Scientist: Which surface of the target does the binder cover?

Colleague: The target is a four-helix bundle protein from an unclassified Candidatus Omnitrophota bacterium. Our 91-residue minibinder lays two helices across a mostly helical face, where aromatic and aliphatic side chains lie among charged ones. Every structure and outcome here is computed, so any statement about binding is a prediction from a modeled interface.

Scientist: The target sequence is: MEYQKYQFDFERLDVYQKALNFTDRIFNITMSFRREIQYSLGDQFRRAALSICNNLAEGSRKAGKGKRQFYNFAFDSARECIPMISLSIKQKQIDNSTEAELRNECVQICNMIYKLRQSVT

The starting binder is: EKIYEIELDADVSFKDFIEVMVRILALYRKYLEEDGESEEVILKKQKKLSDKLVDFQTAYLRKKSGKTQVLRIDLSDGVELVLKVKPKKKN

A model of the two together, with the target as the first chain:
């Protein structure tokens, strides 16, 4: 199997693409974080965001209860980003506009995962 | 006896690097499942690899090394993935 030519089924999911774009934005934002919190809040935020993508990818490969379980993990990962957004603004690393945008993106991702999970039989 | 090679330039976008990480983690899970590992072990191993990939990317970007950085990942017995990040051309 050639890695670069193989397209995984999860890459066609709209919520996966949205989670990917959110994670990209988190990586960009956190690389500008003050060095003192790069290795704590910055690292934790990046890992939480990436987990959304990973869990959506795993859920796409599963059926039934396994699929719902990974979509639950993805949902939980998206929710974990909310306190990290809150800490980012409290630490003055993002402004109010960015905080509002990131929260809205998280809510949209959660809603999309919820609907995706409801479609699993 | 199988080696996957992925080569990226140092100026690769975060989005592209993240997609590479997701693909590596998906491939790793596939091999772990074929090896008969329990779901609990798979989740633990994927978490460790995910953290290692994030650390590799952030360490490379922060240090701005002029040398090719290499991460070798054992996917299974006899199966390796080699991730290389090449420095920017100086010209």
């Amino acid at each position: 199997m050639e890695y670069q030519k193989y397209q995984f089924d999860f890459e066609r999911l709209d919520v996966y693409q949205k989670a990917l774009n959110f994670t990209d934005r988190i990586f960009n934002i956190t690389m500008s974080f003050r060095r003192e919190i790069q290795y704590s809040l910055g690292d934790q935020f990046r890992r939480a965001a990436l987990s959304i993508c990973n869990n959506l990818a795993e859920g796409s490969r599963k059926a039934g209860k396994g699929k719902r379980q990974f979509y639950n993990f993805a949902f939980d990962s998206a929710r974990e980003c909310i306190p990290m957004i809150s800490l980012s603004i409290k630490q003055k690393q993002i402004d109010n506009s960015t905080e509002a945008e990131l929260r809205n993106e998280c809510v949209q991702i959660c809603n999309m995962i919820y609907k995706l999970r409801q479609s699993v039989t | 006896e199988k080696i996957y090679e992925i080569e990226l330039d140092a100026d690769v976008s975060f989005k592209d690097f993240i997609e590479v990480m997701v693909r590596i983690l998906a491939l790793y899970r596939k091999y772990l499942e074929e090896d008969g590992e329990s779901e609990e072990v798979i989740l633990k191993k994927q978490k460790k690899l995910s953290d290692k990939l994030v650390d590799f990317q952030t360490a490379y970007l922060r240090k701005k090394s002029g040398k090719t950085q290499v991460l070798r990942i054992d996917l299974s017995d006899g199966v390796e993935l080699v991730l290389k990040v090449k420095p920017k051309k100086k010209n």

What happens with binder mutations A26V, in the first helix, and R62L, in the second?

Colleague: Together they are predicted to be beneficial, and this variant becomes the current lead. Binder A26 rests on target F8, whereas valine only grazes target A57, E58 and R61. Binder R62 hydrogen-bonds to target Q38 but lies near the similarly charged R46. Leucine removes that charge and packs against target M31 and Q38. Elsewhere, binder L25, Q46 and T58 gain contacts with target N54, E58 and R46, respectively. Relief of repulsion may help, but neither mutation can be credited alone.

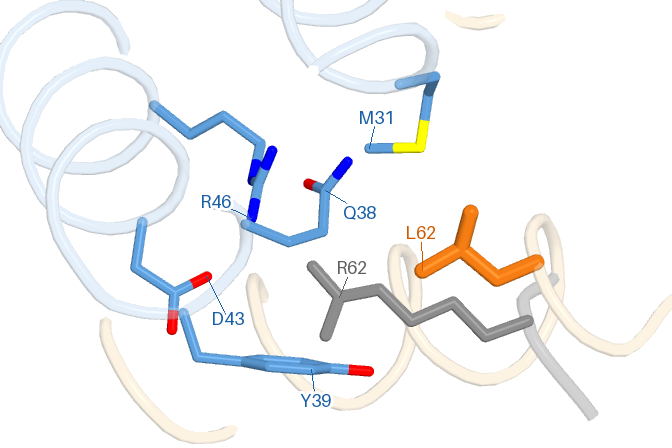
Binder mutation R62L near target M31, Q38, Y39 and R46, with the old side chain gray, the new one orange and target residues blue. The close-ups each come from a single predicted structure, whose polar contacts are dashed; the text counts only contacts that most of the models share.

Scientist: What about D16E with R23G, both in the first helix?

Colleague: The pair is predicted to be neutral, so the lead stands. Binder position 16 has no stable contact with either acid. Glycine gives up binder R23's salt bridge to target E11, its packing on F8 and its hydrogen bond to the Y6 backbone. Those interactions look valuable, yet appear dispensable here.

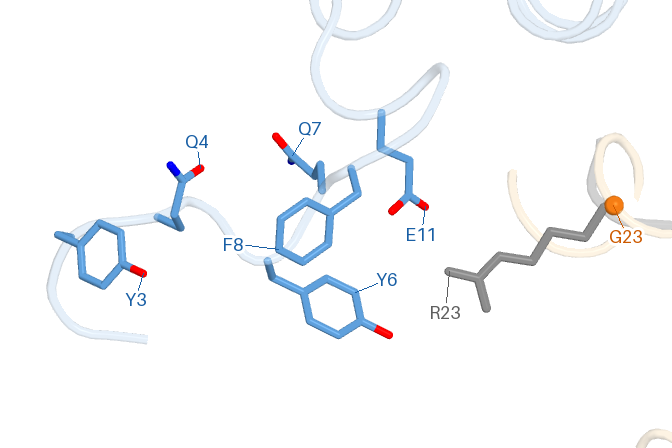
Binder mutation R23G near target Y6, F8 and E11.

Scientist: And K15Y with I18Q, in the same helix?

Colleague: That combination is predicted to be strongly deleterious. In the lead, binder K15 lies against target L20 and D24, while binder I18 nestles among target L20, T23, D24 and F27. The variant has no reliable modeled placement, so its contacts are unknown. A polar amide may suit that largely nonpolar patch poorly, though the bulky tyrosine could also be responsible.

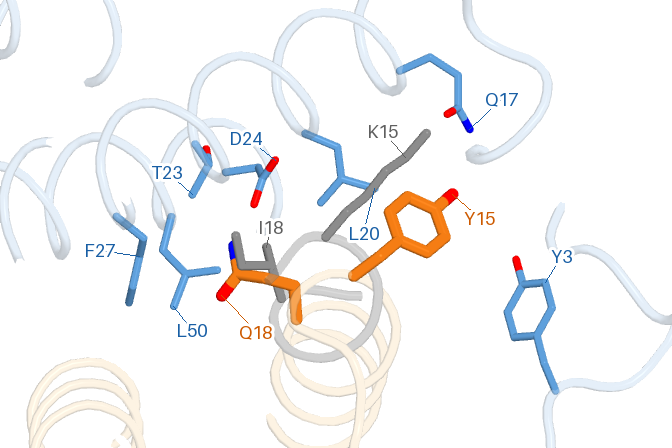
Binder mutations I18Q and K15Y near target L20, T23, D24 and F27.

Scientist: How does A59D fare in the second helix?

Colleague: It is predicted to be neutral. Binder A59 has no lasting contact, and aspartate merely brushes target Y39, while binder V54 loses contact with target F27. This peripheral position seems to tolerate a charge.

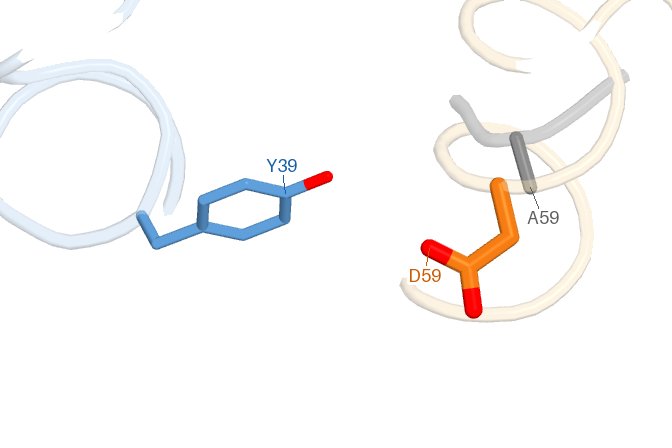
Binder mutation A59D beside target Y39.

Scientist: What does E7D do in the first strand?

Colleague: The prediction is neutral. Neither acid holds a contact with the target, so shortening this binder side chain plausibly matters little.

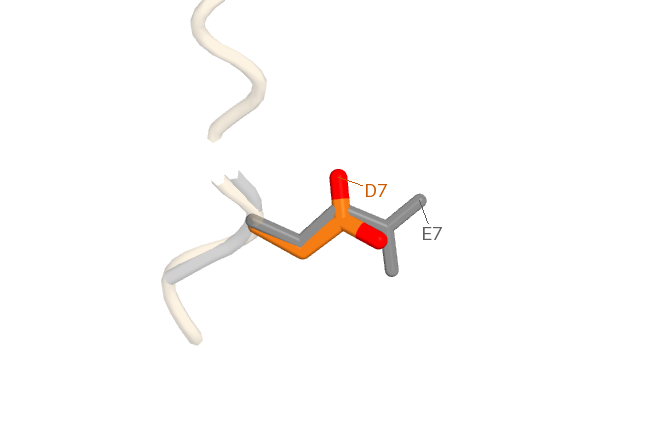
Binder mutation E7D, with no target residue close enough to show.

Scientist: And V20I, in the first helix?

Colleague: It too is predicted to be neutral. Binder V20 has no persistent partner, while the larger isoleucine reaches target Y3. That extra packing brings no clear gain, so the mutation is not kept.

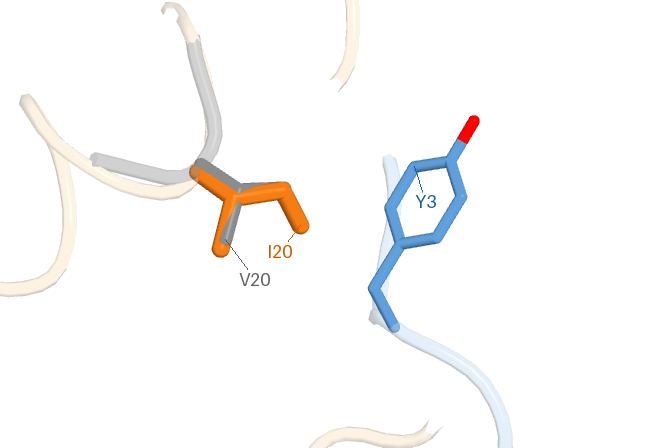
Binder mutation V20I beside target Y3.

Scientist: What about D16A in that helix?

Colleague: Removing the acid is predicted to be neutral. Binder position 16 stays free of stable contacts, as it does with glutamate. Nearby, binder V22 picks up target Y16 and binder E19 no longer crowds target E11, without evident advantage.

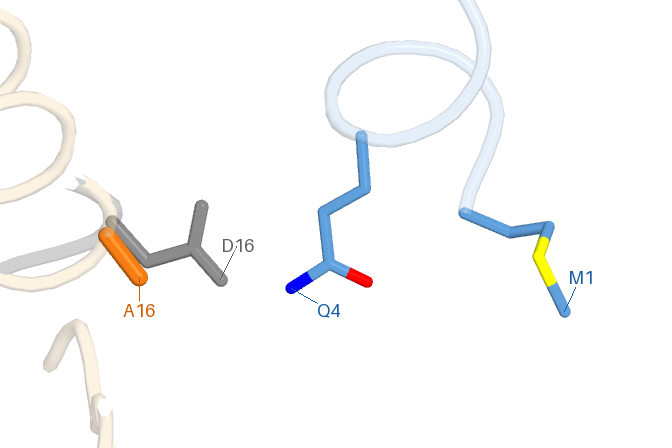
Binder mutation D16A near target M1 and Q4.

Scientist: How about E33K, toward the end of the first helix?

Colleague: This reversal is predicted to be severely deleterious. Binder E33 forms salt bridges with target R61 and K62. Lysine loses them and sets a positive charge beside target K62. The likely explanation is that attraction turns into repulsion at this basic patch.

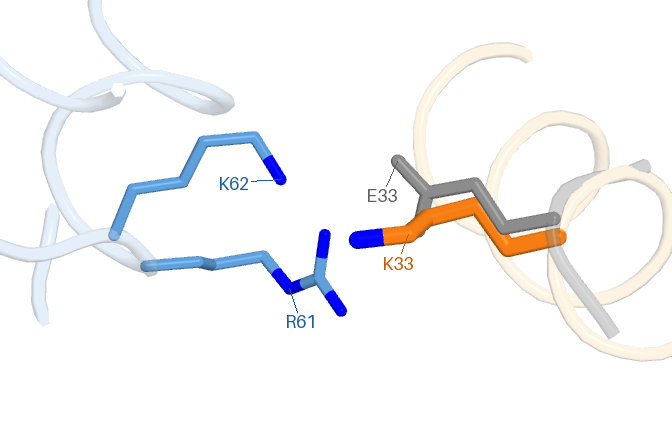
Binder mutation E33K facing target R61 and K62.

Scientist: What comes of L25E in the first helix with L61I in the second?

Colleague: Together they are predicted to be highly deleterious. Binder L25 packs against target N54 in the lead, and binder L61 against target M31, but the variant cannot be placed with confidence. Burying glutamate can be costly, and isoleucine branches closer to the backbone than leucine does. Either could disturb the fit.

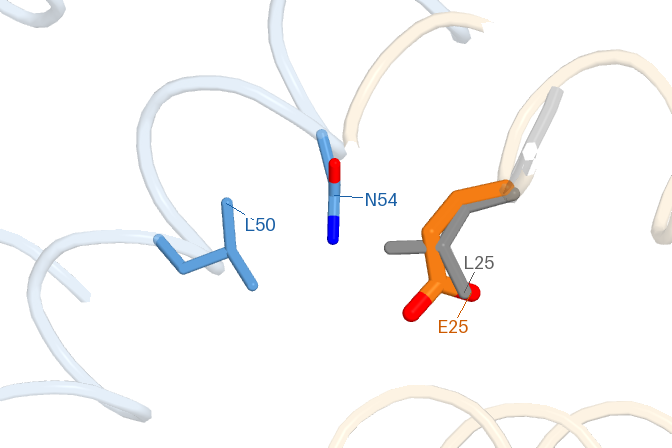
Binder mutation L25E near target L50 and N54.

Scientist: And G66N, in a binder loop?

Colleague: A neutral effect is predicted. Neither glycine nor asparagine engages the target there, and binder V54 slips away from target F27 at no apparent cost.

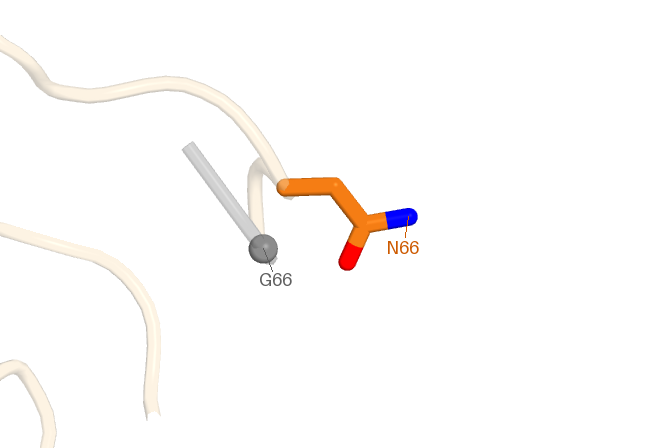
Binder mutation G66N, with no target residue within drawing range.

Scientist: Suppose we pair E19K in the first helix with T58G in the second?

Colleague: Overall, that variant is predicted to be neutral. Lysine keeps binder E19's packing on target L20 and removes its repulsion with target E11. Glycine gives up binder T58's contact with target M31 and hydrogen bond to target R46, and binder L62 loses its packing on target Q38. A gain may offset a loss, or both mutations may matter little.

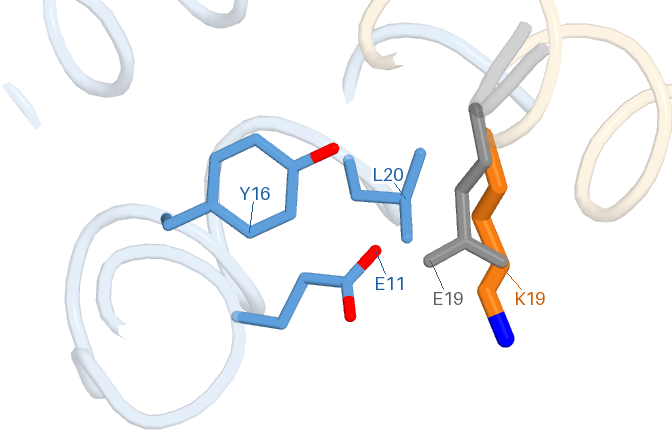
Binder mutation E19K near target E11, Y16 and L20.

Scientist: What does S50I do in the second helix?

Colleague: It is predicted to be beneficial, and joins A26V and R62L in the current lead. Binder S50 hardly reaches target L50, whereas isoleucine packs against target R47. Arginine has a hydrocarbon stretch beneath its charged tip, which may suit a nonpolar neighbor. Binder R23 also gains a hydrogen bond to the target Q4 backbone, and the improvement comes despite binder D55 losing its salt bridge to target R47.

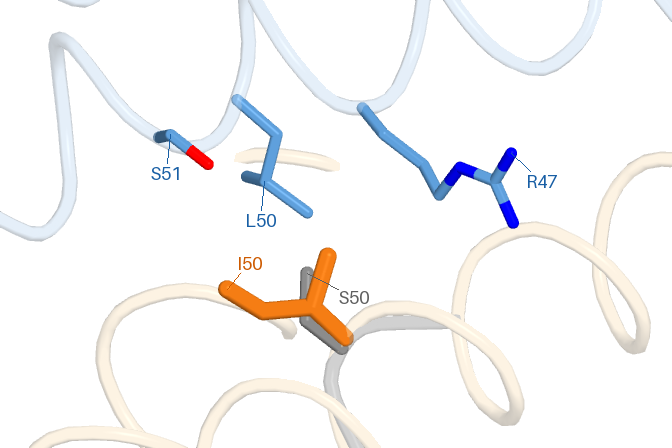
Binder mutation S50I near target R47, L50 and S51.

Scientist: How does E33N in the first helix do with L62F in the second?

Colleague: The prediction is strongly deleterious. Asparagine loses binder E33's salt bridges to target R61 and K62. Binder L62 only skims target Q38 and Y39 in this lead, while phenylalanine packs against target M31 and Q38. Given E33K, I suspect the missing acid, although phenylalanine's effect is not isolated.

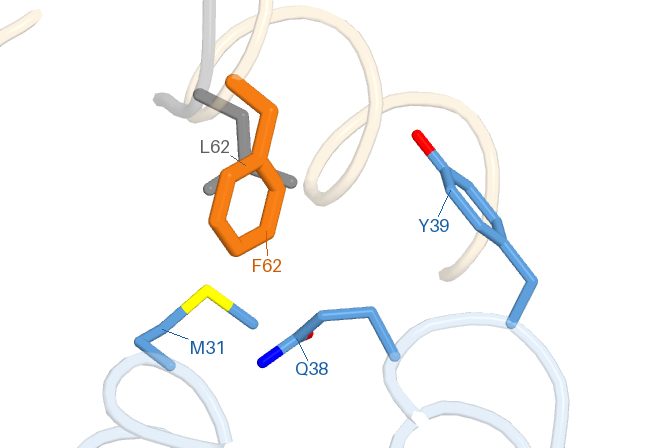
Binder mutation L62F near target M31, Q38 and Y39.

Scientist: And I50Q, back in the second helix?

Colleague: That mutation is predicted to be sharply deleterious. In place of isoleucine's packing on target R47, glutamine hydrogen-bonds to target S51 and the R47 backbone and touches target L50. Binder D55 regains its salt bridge, while binder V54 loses target R46. The new bonds may not repay the cost of taking an amide out of water. With serine also trailing isoleucine, this position seems to prefer a nonpolar side chain.

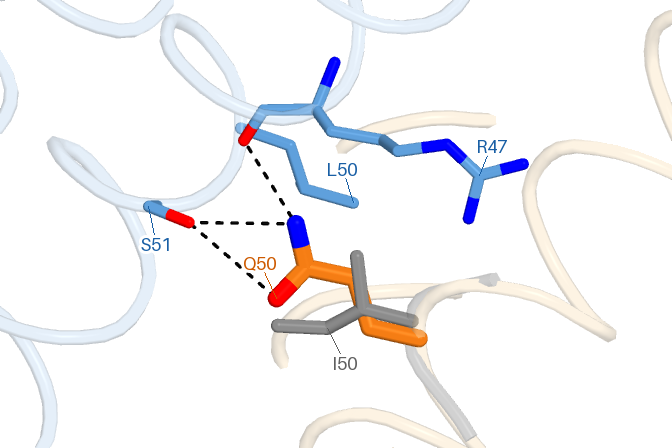
Binder mutation I50Q near target R47, L50 and S51.

Scientist: What about T58E, further along that helix?

Colleague: It is predicted to be deleterious by a wide margin. Binder T58 packs against target M31. Glutamate trades that for a salt bridge with target R46, but also approaches the acidic target D43. Since glycine is tolerated alongside E19K, the added charge or bulk is a likelier problem than the loss of threonine.

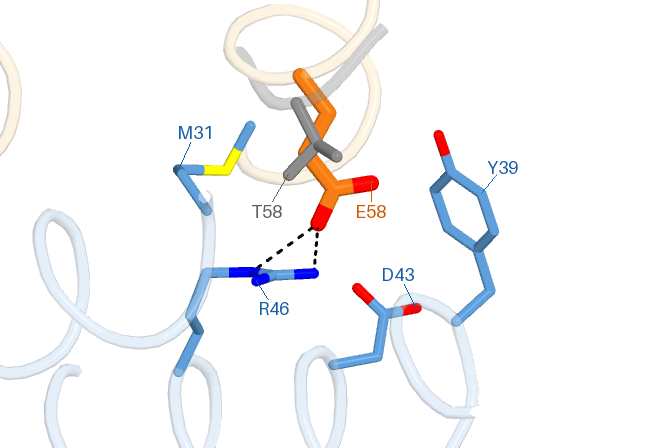
Binder mutation T58E near target M31, Y39, D43 and R46.

Scientist: And D55R, in the same helix?

Colleague: This reversal is predicted to be beneficial, and the variant becomes the current lead. Binder D55 sits near the like charge of target D43, which arginine only lightly touches. Binder V54 now packs against target D43, and binder T58 hydrogen-bonds to it and meets target Y39. Removing the repulsion may let the helix settle more closely.

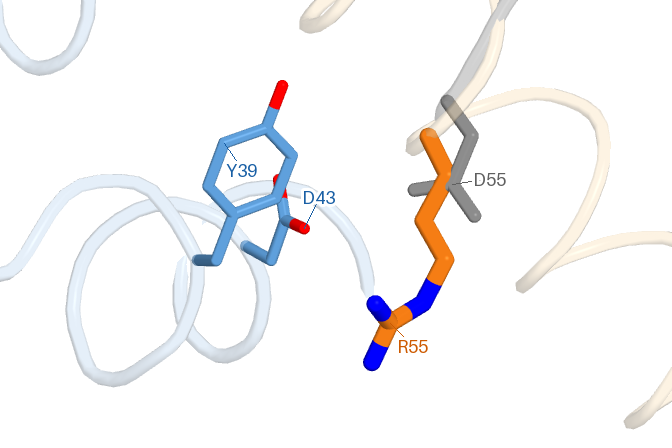
Binder mutation D55R near target Y39 and D43.

Scientist: Which design comes out best overall?

Colleague: The one carrying A26V, S50I, D55R and R62L. Its interface is modeled with confidence, and it is predicted to bind far better than the starting design.

Its sequence is: EKIYEIELDADVSFKDFIEVMVRILVLYRKYLEEDGESEEVILKKQKKLIDKLVRFQTAYLLKKSGKTQVLRIDLSDGVELVLKVKPKKKN

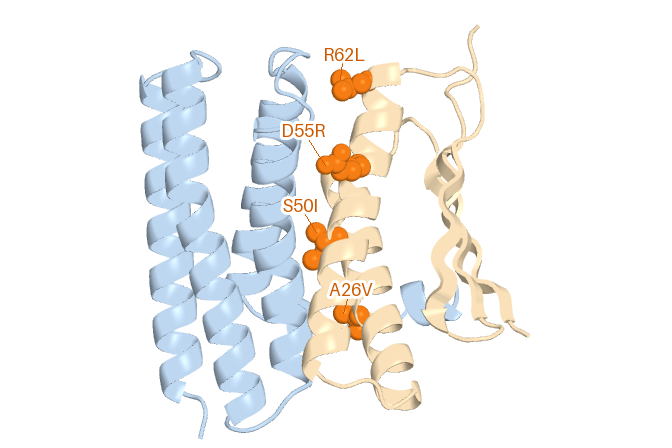
The whole final complex, with the target pale blue, the binder pale orange and side chains that differ from the start as orange spheres.

Scientist: So what does this target want from a binder?

Colleague: The predictions favor nonpolar packing bordered by well-matched charges. On the binder's first helix, F14, K15 and I18 cover the target patch around L20, D24 and F27, and L25 meets target N54. On the second, L61 rests on target M31. Keeping these looks prudent, though F14 is untested and the others change only in pairs.

The clearer preferences are an acid at binder position 33 facing target R61 and K62, a nonpolar side chain such as isoleucine at 50 against target R47, and arginine over aspartate at 55 near target D43. Small, uncharged threonine suits binder position 58, and leucine at 62 is favored together with valine at 26. Binder positions 7, 16, 20, 59 and 66 tolerate the substitutions tried.

The predictions argue against lysine at binder position 33, glutamine at 50 and acids near target D43, even when the glutamine or acid adds a hydrogen bond or salt bridge.